# Side-chain variants of a nanobody modelled against a RelE/ParE family toxin

Target, a type II toxin-antitoxin system RelE/ParE family toxin: MAELNFHPSIYQEVQEAYSWYEQQAAGLGEVFIGELEAACESIRSLPETWPKFGKRTRRFLLTKFPYAVVYTPSTSTCHVVAVELNRFAVASKPGSFPRDQVD

Starting nanobody (VHH): EVQLVESGGGVVQPGGSLRLSCAASGFNFSNYRMSWVRQAPGKGPEWVSYIMFLINLTRYADSVKGRFTISRDNSKNTLYLQMNSLRPEDTALYYCAKPPSNYDGTGFELSSQGTLVTVSS

The two are predicted to dock like this:
Amino acid sequence: MAELNFHPSIYQEVQEAYSWYEQQAAGLGEVFIGELEAACESIRSLPETWPKFGKRTRRFLLTKFPYAVVYTPSTSTCHVVAVELNRFAVASKPGSFPRDQVD
Amino acid sequence: EVQLVESGGGVVQPGGSLRLSCAASGFNFSNYRMSWVRQAPGKGPEWVSYIMFLINLTRYADSVKGRFTISRDNSKNTLYLQMNSLRPEDTALYYCAKPPSNYDGTGFELSSQGTLVTVSS
């Protein structure tokens, strides 16, 4: 089972997404975090199963939320490099994609 | 192997306080939601509280809100439960719990002996 190593910026970004979903409906942020943490468990257990996204990255798409977990797989450590909005949700937030920083 | 070892239980009077600890080993503690569960004599298990791992979001059973505080120290692989204003109905065997290894993300695993808390005058 692989260990996850998160880019430090992910913690604040996840907190901000949680807060946004809580503003839409009480409890929605908790459902979001629950699915995100379950996605992390899936990645830990089967790091090579999820669709390739870039040259060295894979992407786990959440089912209930328009978010994806982007990571670099390894047998011992997966590096989670982003938790980001799915590109299909771009119409309501035109500045959301692409981000300025490079993964 | 996954090991969870609870400590800090004891006998206290109503209104007293206890701090429970749970030492974790055999898994990457910082990558898991952790929970406290209790079982009173003659009753089924009751969920008490959980704390998430990506953000420190906490939730509590209504019966303990305002009195109990869950926390974690990932550098020590340790989960805590601060119990204040204890009542006789808090008497139970207290377990820390990790989610199951499967991917559905529901439930928890009880794999330990627990720590006994007795609140009596």

The site comprised a helical face of the target bearing Glu30, Ile33, Leu36, Glu37, Cys40 and Arg44, a second helical segment bearing Gln15 and Tyr18, and the strand residues Glu3, Leu4 and Phe6. Numbering is sequential along each chain and follows no antibody scheme.

All structures and binding outcomes described here were computed, and none was measured. Each candidate was made from, and compared with, the best design at that point, termed the parent sequence.

## The CDR1 and CDR2 loops

Candidate 1 combined Y32N and L57Y. Binder Tyr32 had rested against target Arg44, and binder Leu57 against target Tyr18 and Glu30. Introduced together, the changes compromised predicted affinity. The complex could not be modelled with confidence, and the loss of one ring could not be separated from the addition of the other.

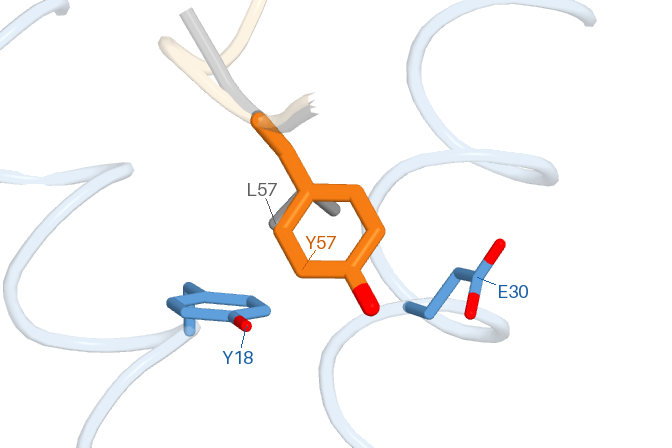
L57Y overlaid on the parent pose near target Tyr18 and Glu30, with the old side chain gray, the new one orange and target residues blue. The close-ups each come from a single predicted structure, whose polar contacts are dashed; the text counts only contacts that most of the models share.

Candidate 2 carried N31D. Binder Asn31 had contacted target Leu4 and hydrogen-bonded to its backbone, while its own backbone bonded to target Arg44. The consequence was poorer predicted binding, with no reliable pose. Aspartate lacks the amide's hydrogen-bond donor, which may have been needed at the target strand.

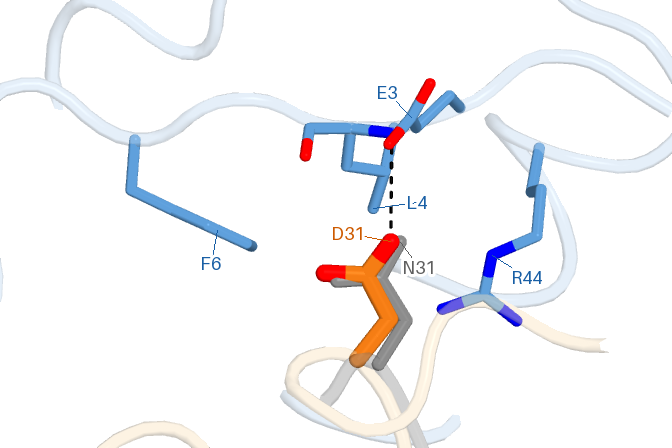
N31D beside target Glu3, Leu4, Phe6 and Arg44.

In candidate 3, I55F replaced a side chain lying among target Gln15, Tyr18 and Ile33. The modelled hold on the target was looser, and the binder's placement was uncertain. A rigid phenyl ring was perhaps too large for this space between helices.

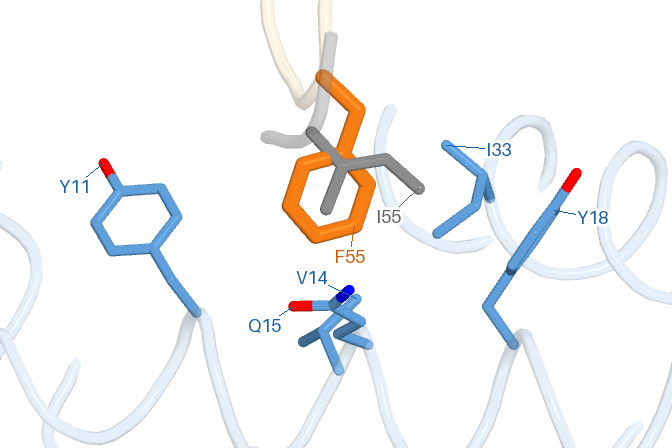
I55F among target Tyr11, Val14, Gln15, Tyr18 and Ile33.

Candidate 4 paired Y50S with F53P. Binder Tyr50 had only grazed target Glu30, whereas binder Phe53 had lain against target Phe6, Glu37 and Cys40, its backbone hydrogen-bonded to Glu37. The pair lowered predicted affinity and gave no dependable complex. Proline has neither an aromatic ring nor a backbone NH, a plausible cause, although Y50S may have contributed.

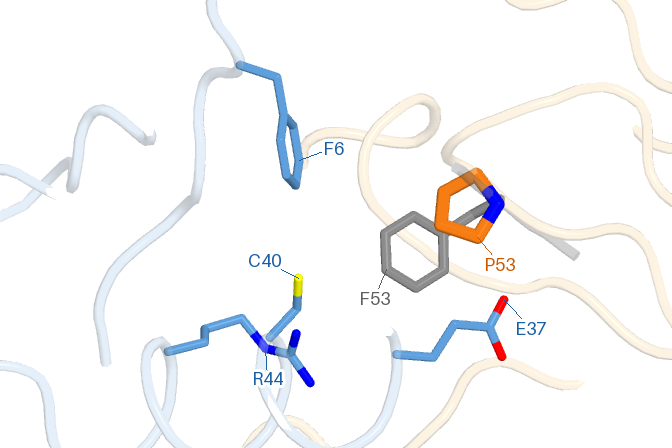
F53P with target Phe6, Glu37, Cys40 and Arg44.

Candidate 5 carried L54D. Binder Leu54 had contacted target Phe6, Leu36 and Glu37, also bonding to Glu37 through its backbone. Binding was predicted to worsen, and no trustworthy pose emerged. A carboxylate would probably be costly to bury among nonpolar groups and next to another acid.

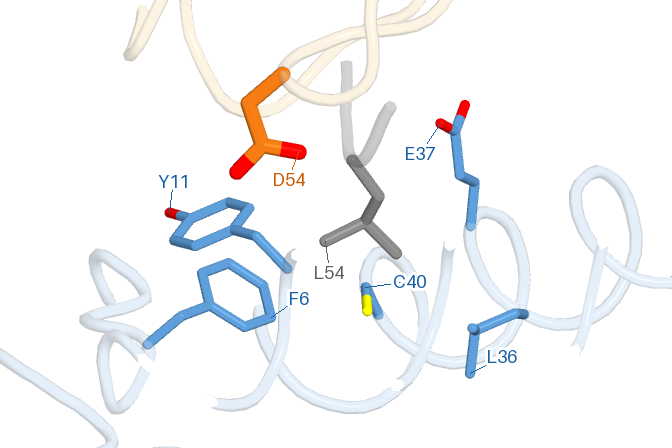
L54D overlaid on the parent pose near target Phe6, Leu36 and Glu37.

Candidate 6 combined Y32K and F53L, replacing the ring on target Arg44 and the ring on target Phe6, Glu37 and Cys40. The computed effect was a weaker hold, with the new contacts unresolved. Lysine may have been repelled by Arg44, or leucine may have filled the aromatic site incompletely.

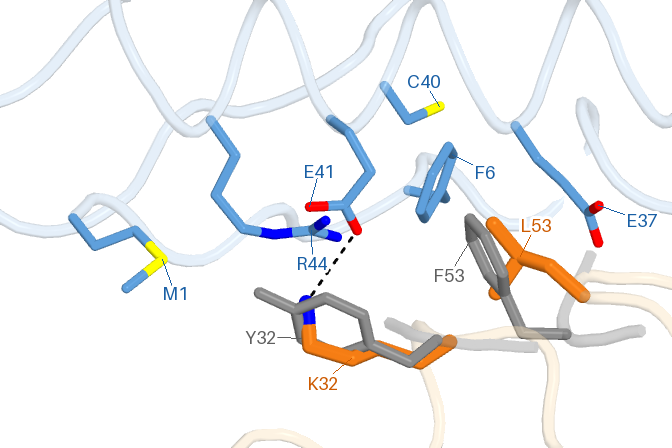
F53L and Y32K near target Phe6, Glu37, Cys40 and Arg44.

## The CDR3 margin

Candidate 7 carried S101L, at a binder position that had merely brushed target Ser45. With this change, predicted affinity was essentially conserved. Leu101 found no stable partner, and binder Leu57 lost its contact with target Glu30. The added nonpolar surface apparently went unused, and the change was not retained.

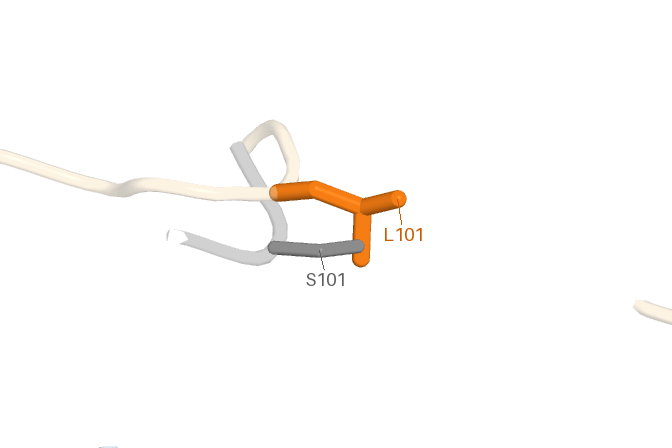
S101L, with no target residue close enough to be drawn.

In candidate 8, G105N added a side chain where the binder had made marginal contact with target Glu41. Predicted binding held at about the same level. Asn105 made no persistent contact, suggesting a peripheral position, and the parent sequence was kept.

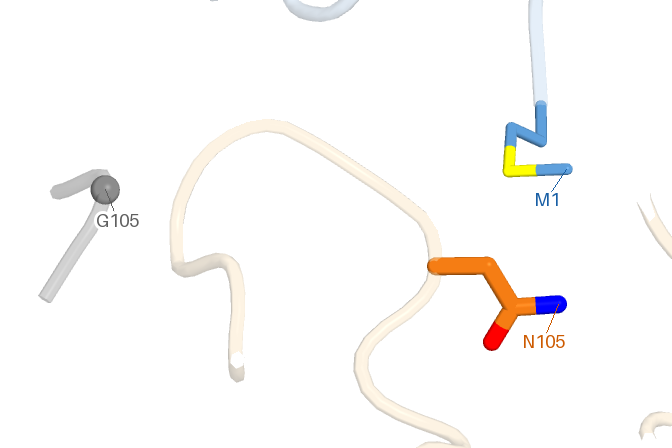
G105N near target Met1, with the parent binder overlaid on the new pose.

## The target strand and adjoining nonpolar patch

Candidate 9 carried N31L, removing the binder amide that had bonded to the backbone of target Leu4. The modelled hold loosened, and the binder could not be placed reliably. Leucine, like aspartate, has no side-chain donor, so both results pointed to a need for that hydrogen bond.

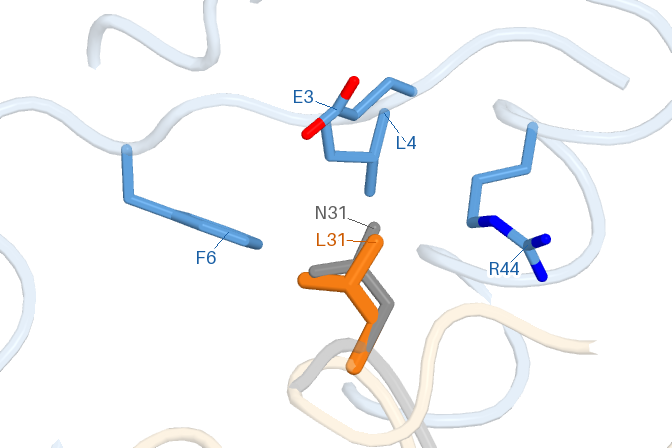
N31L beside target Glu3, Leu4, Phe6 and Arg44.

In candidate 10, L54S shortened the side chain that had met target Phe6, Leu36 and Glu37. The change reduced predicted affinity and left the pose undetermined. Because neutral serine was disfavored as well as aspartate, lost nonpolar packing was a likely common cause.

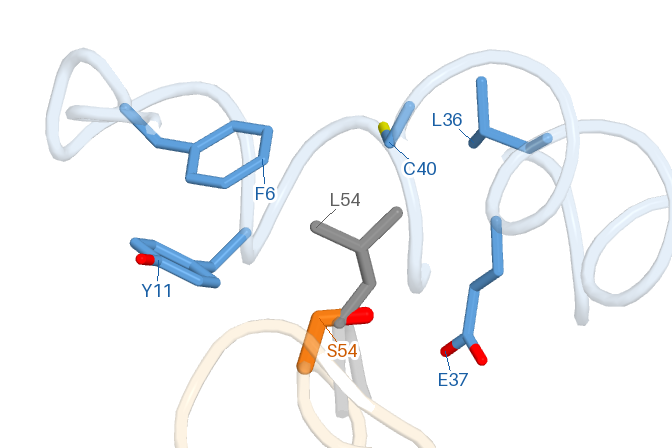
L54S overlaid on the parent pose near target Phe6, Leu36 and Glu37.

## The acidic helix face

Candidate 11 combined N28T and M52R. Binder Asn28 had touched and hydrogen-bonded to target Glu3, and binder Met52 had lain across target Ile33 and Glu37. Predicted binding improved, and this candidate became the parent sequence. Thr28 still touched Glu3, without the hydrogen bond. Arg52 preserved the methionine's contacts and added salt bridges to target Glu30 and Glu37, while binder Ile55 reached target Val14. A long cationic side chain plausibly suited a nonpolar spot flanked by acids, although the two changes were not separated.

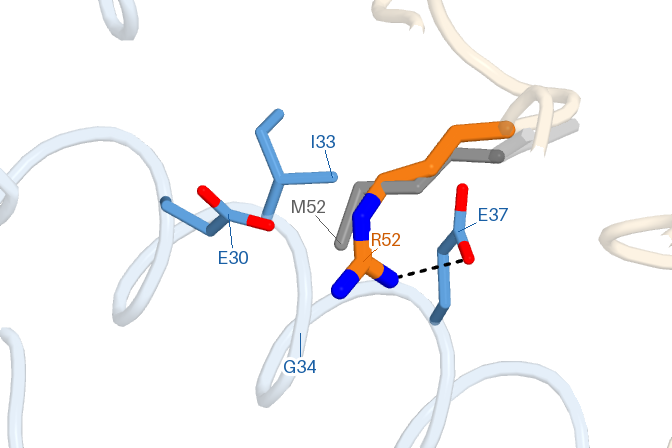
M52R with target Glu30, Ile33, Gly34 and Glu37.

Candidate 12 carried R33L and Y103R. In the parent sequence, binder Arg33 had scarcely reached target Glu37, and binder Tyr103 had rested on target Ala38 and Glu41. The modelled hold was far tighter, and both changes were carried forward. Leu33 remained marginal, whereas Arg103 lay against target Glu35 and Ala38 and formed a salt bridge with Glu35. Binder Asn102 gained contact with target Glu37 and a hydrogen bond to its backbone. The new ion pair offered a likely explanation, but R33L could also have helped.

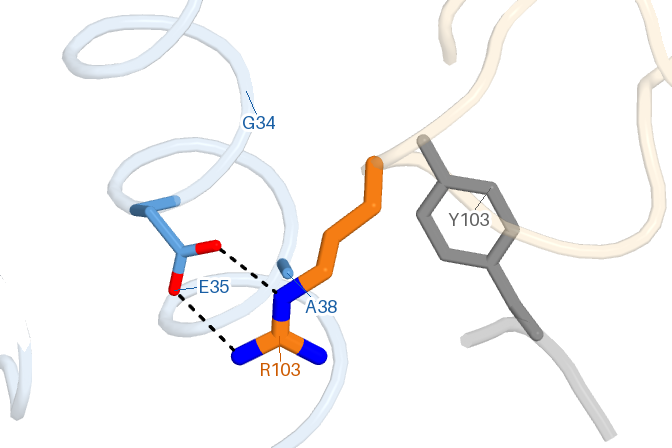
Y103R near target Gly34, Glu35 and Ala38, with the parent binder overlaid on the new pose.

Candidate 13 paired L33Y with F53M. Binder Leu33 had skimmed target Glu37, and binder Phe53 had contacted target Phe6, Glu37 and Cys40. Together the changes severely compromised predicted affinity. Both new residues kept their predecessors' contacts, but binder Leu54 lost its packing and backbone bond with Glu37, and binder Arg59 its packing with target Glu30. Gains between binder Arg52 and Glu30, and between Leu54 and target Val14, evidently did not compensate. Either change may have shifted the seating of CDR2.

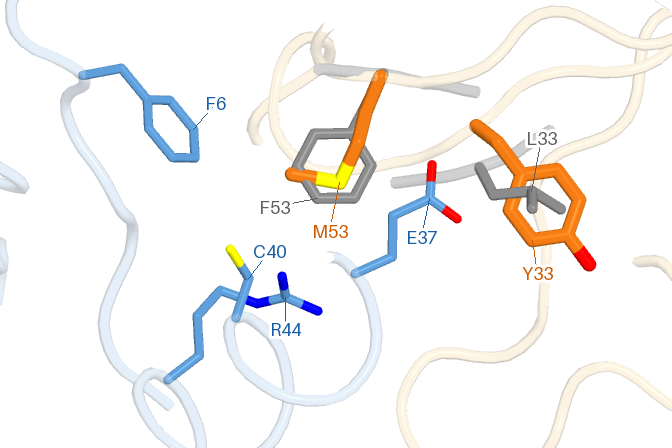
F53M and L33Y with target Phe6, Glu37, Cys40 and Arg44.

Candidate 14 combined R52K and R103Y. Binder Arg52 had contacted target Ile33 and paired with Glu37, while binder Arg103 had contacted target Ala38 and paired with Glu35. The consequence was much poorer predicted binding. Lys52 kept the packing without the salt bridge, Tyr103 made no lasting contact, and binder Asn102 disengaged from Glu37. The loss of either ion pair could have been responsible.

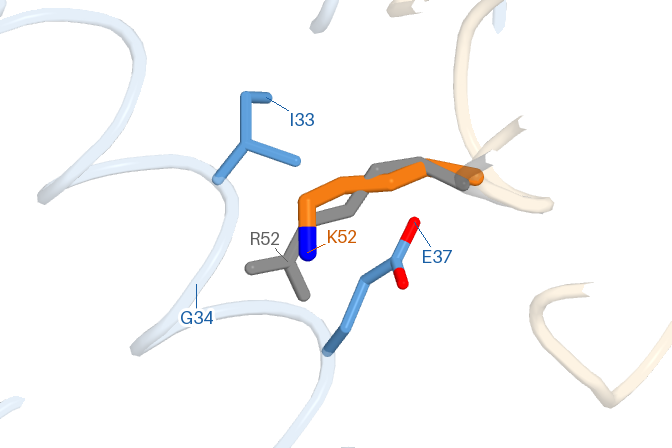
R52K, one of the paired changes, near target Ile33, Gly34 and Glu37.

Candidate 15 carried R52K alone, again replacing the arginine that lay on target Ile33 and Glu37. The computed hold was far looser. Lys52 touched both residues but formed no salt bridge. Binder Tyr50 lost a hydrogen bond and binder Arg59 its packing, both with target Glu30, and binder Asn102 lost its bond to the Glu37 backbone. Positive charge thus seemed insufficient without the reach and geometry of the guanidinium group.

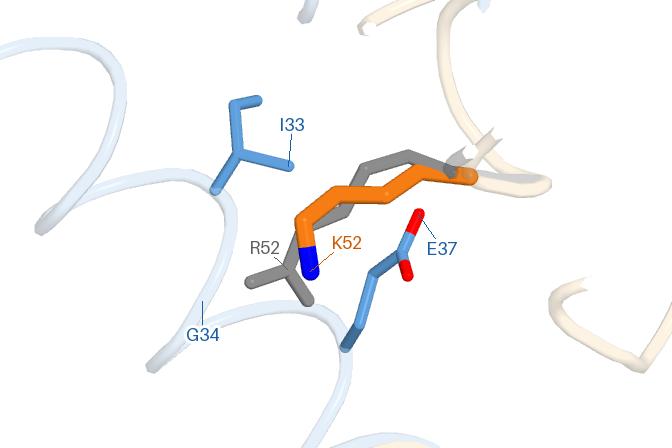
R52K near target Ile33, Gly34 and Glu37.

In candidate 16, R52W placed an indole where the arginine had met target Ile33 and Glu37. Predicted affinity fell sharply, and no credible complex was obtained. Tryptophan cannot form the salt bridge, and its bulk may also have crowded the helix.

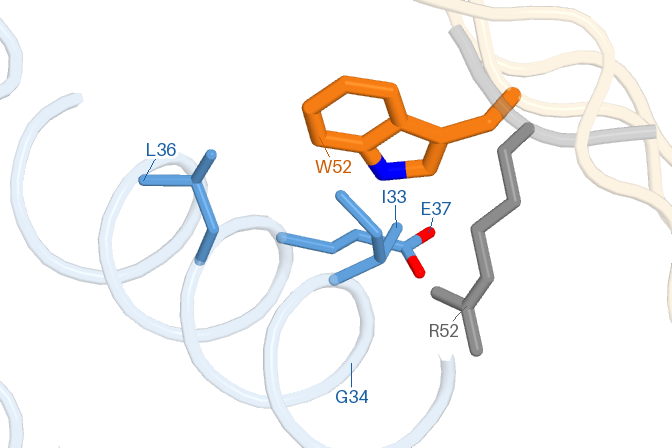
R52W near target Ile33, Gly34, Leu36 and Glu37.

## CDR3 and CDR2 around target Glu37

Candidate 17 carried N102A. Binder Asn102 had touched target Glu37 and hydrogen-bonded to its backbone. Binding was predicted to improve, and the change entered the parent sequence. Ala102 sat against target Glu37 and Ala38, and its backbone bonded to target Glu41. Binder Arg52 regained its salt bridge to target Glu30 and binder Leu54 reached target Ile33, although binder Leu57 and Arg59 ceased to pack against Glu30. The smaller side chain probably let the loop fit the helix more closely.

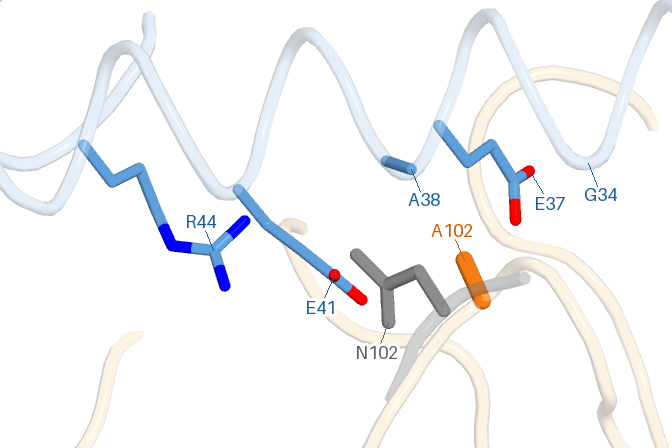
N102A with target Gly34, Glu37, Ala38, Glu41 and Arg44.

Candidate 18 combined A102K and R103Y. Binder Ala102 had engaged target Glu37, Ala38 and Glu41, and binder Arg103 had engaged target Glu35 and Ala38. The modelled hold became much weaker. Lys102 had no consistent partner, and Tyr103 lay instead on target Glu41 and Ser42, hydrogen-bonding to the serine. Binder Arg52 lost its bridge to target Glu30, and binder Leu54 its contact with target Ile33. Both the longer side chain at 102 and the missing Glu35 salt bridge were plausible causes.

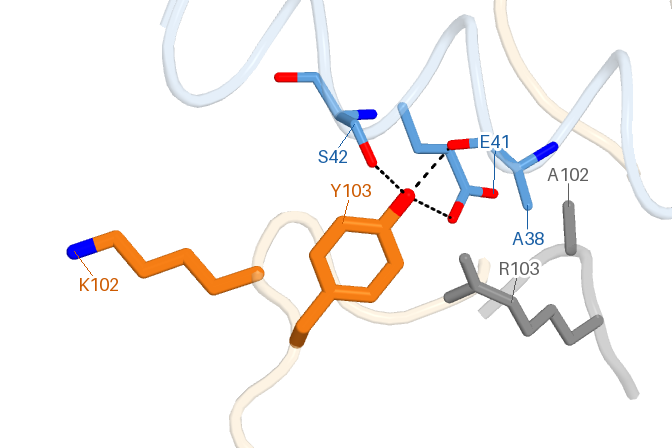
R103Y and A102K near target Ala38, Glu41 and Ser42, with the parent binder overlaid on the new pose.

Candidate 19 paired Y50F with L54K. Binder Tyr50 had hydrogen-bonded to target Glu30, and binder Leu54 had nestled among target Phe6, Ile33, Leu36 and Glu37. Introduced together, the changes greatly reduced predicted affinity, and the binding mode could not be assigned. A penalty for burying lysine would agree with the aspartate and serine results, though the missing tyrosine hydroxyl may also have mattered.

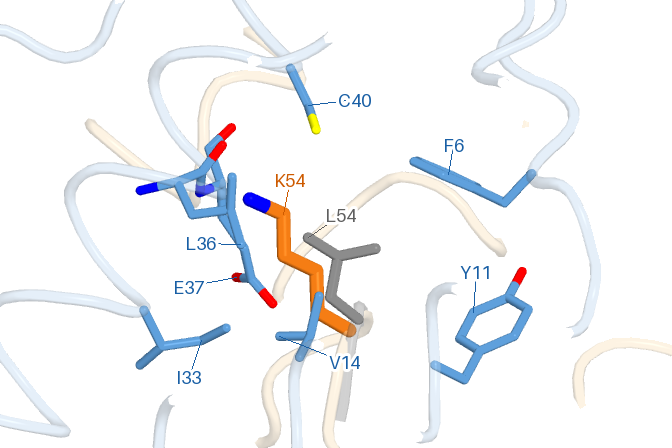
L54K overlaid on the parent pose near target Phe6, Ile33, Leu36 and Glu37.

## The interface as a whole

Candidate 17 was the best design overall. It carried N28T, R33L, M52R, N102A and Y103R, gave a confidently modelled interface, and was predicted to bind far better than the starting nanobody.

Its sequence: EVQLVESGGGVVQPGGSLRLSCAASGFTFSNYLMSWVRQAPGKGPEWVSYIRFLINLTRYADSVKGRFTISRDNSKNTLYLQMNSLRPEDTALYYCAKPPSARDGTGFELSSQGTLVTVSS

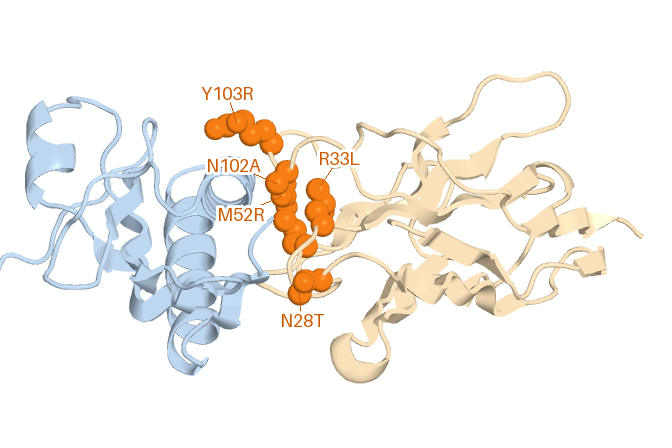
The final complex, with the target pale blue, the binder pale orange and side chains that differ from the start as orange spheres.

The predictions favored a nonpolar center formed by binder Phe53, Leu54 and Ile55, covering target Phe6, Tyr18, Ile33, Leu36 and Cys40, with backbone hydrogen bonds from binder positions 53 and 54 to target Glu37. Around this center they favored partners for the target's acids. Binder Arg52 bridged target Glu30 and Glu37, binder Tyr50 and Arg59 also engaged Glu30, and binder Arg103 paired with target Glu35. A small residue, alanine, suited binder position 102, and asparagine at 31 supplied a hydrogen bond to the target strand, beside binder Tyr32 on target Arg44. Single changes supported the preferences at binder positions 31, 52, 54, 55 and 102, whereas those at 32, 50, 53 and 103 rested on paired changes and were less certain.

The predictions disfavored polar or charged residues at binder position 54, phenylalanine at 55, loss of the amide at 31, and replacement of Arg52 by tryptophan or even lysine. The larger side chains tried at the peripheral positions 101 and 105 offered no expected gain.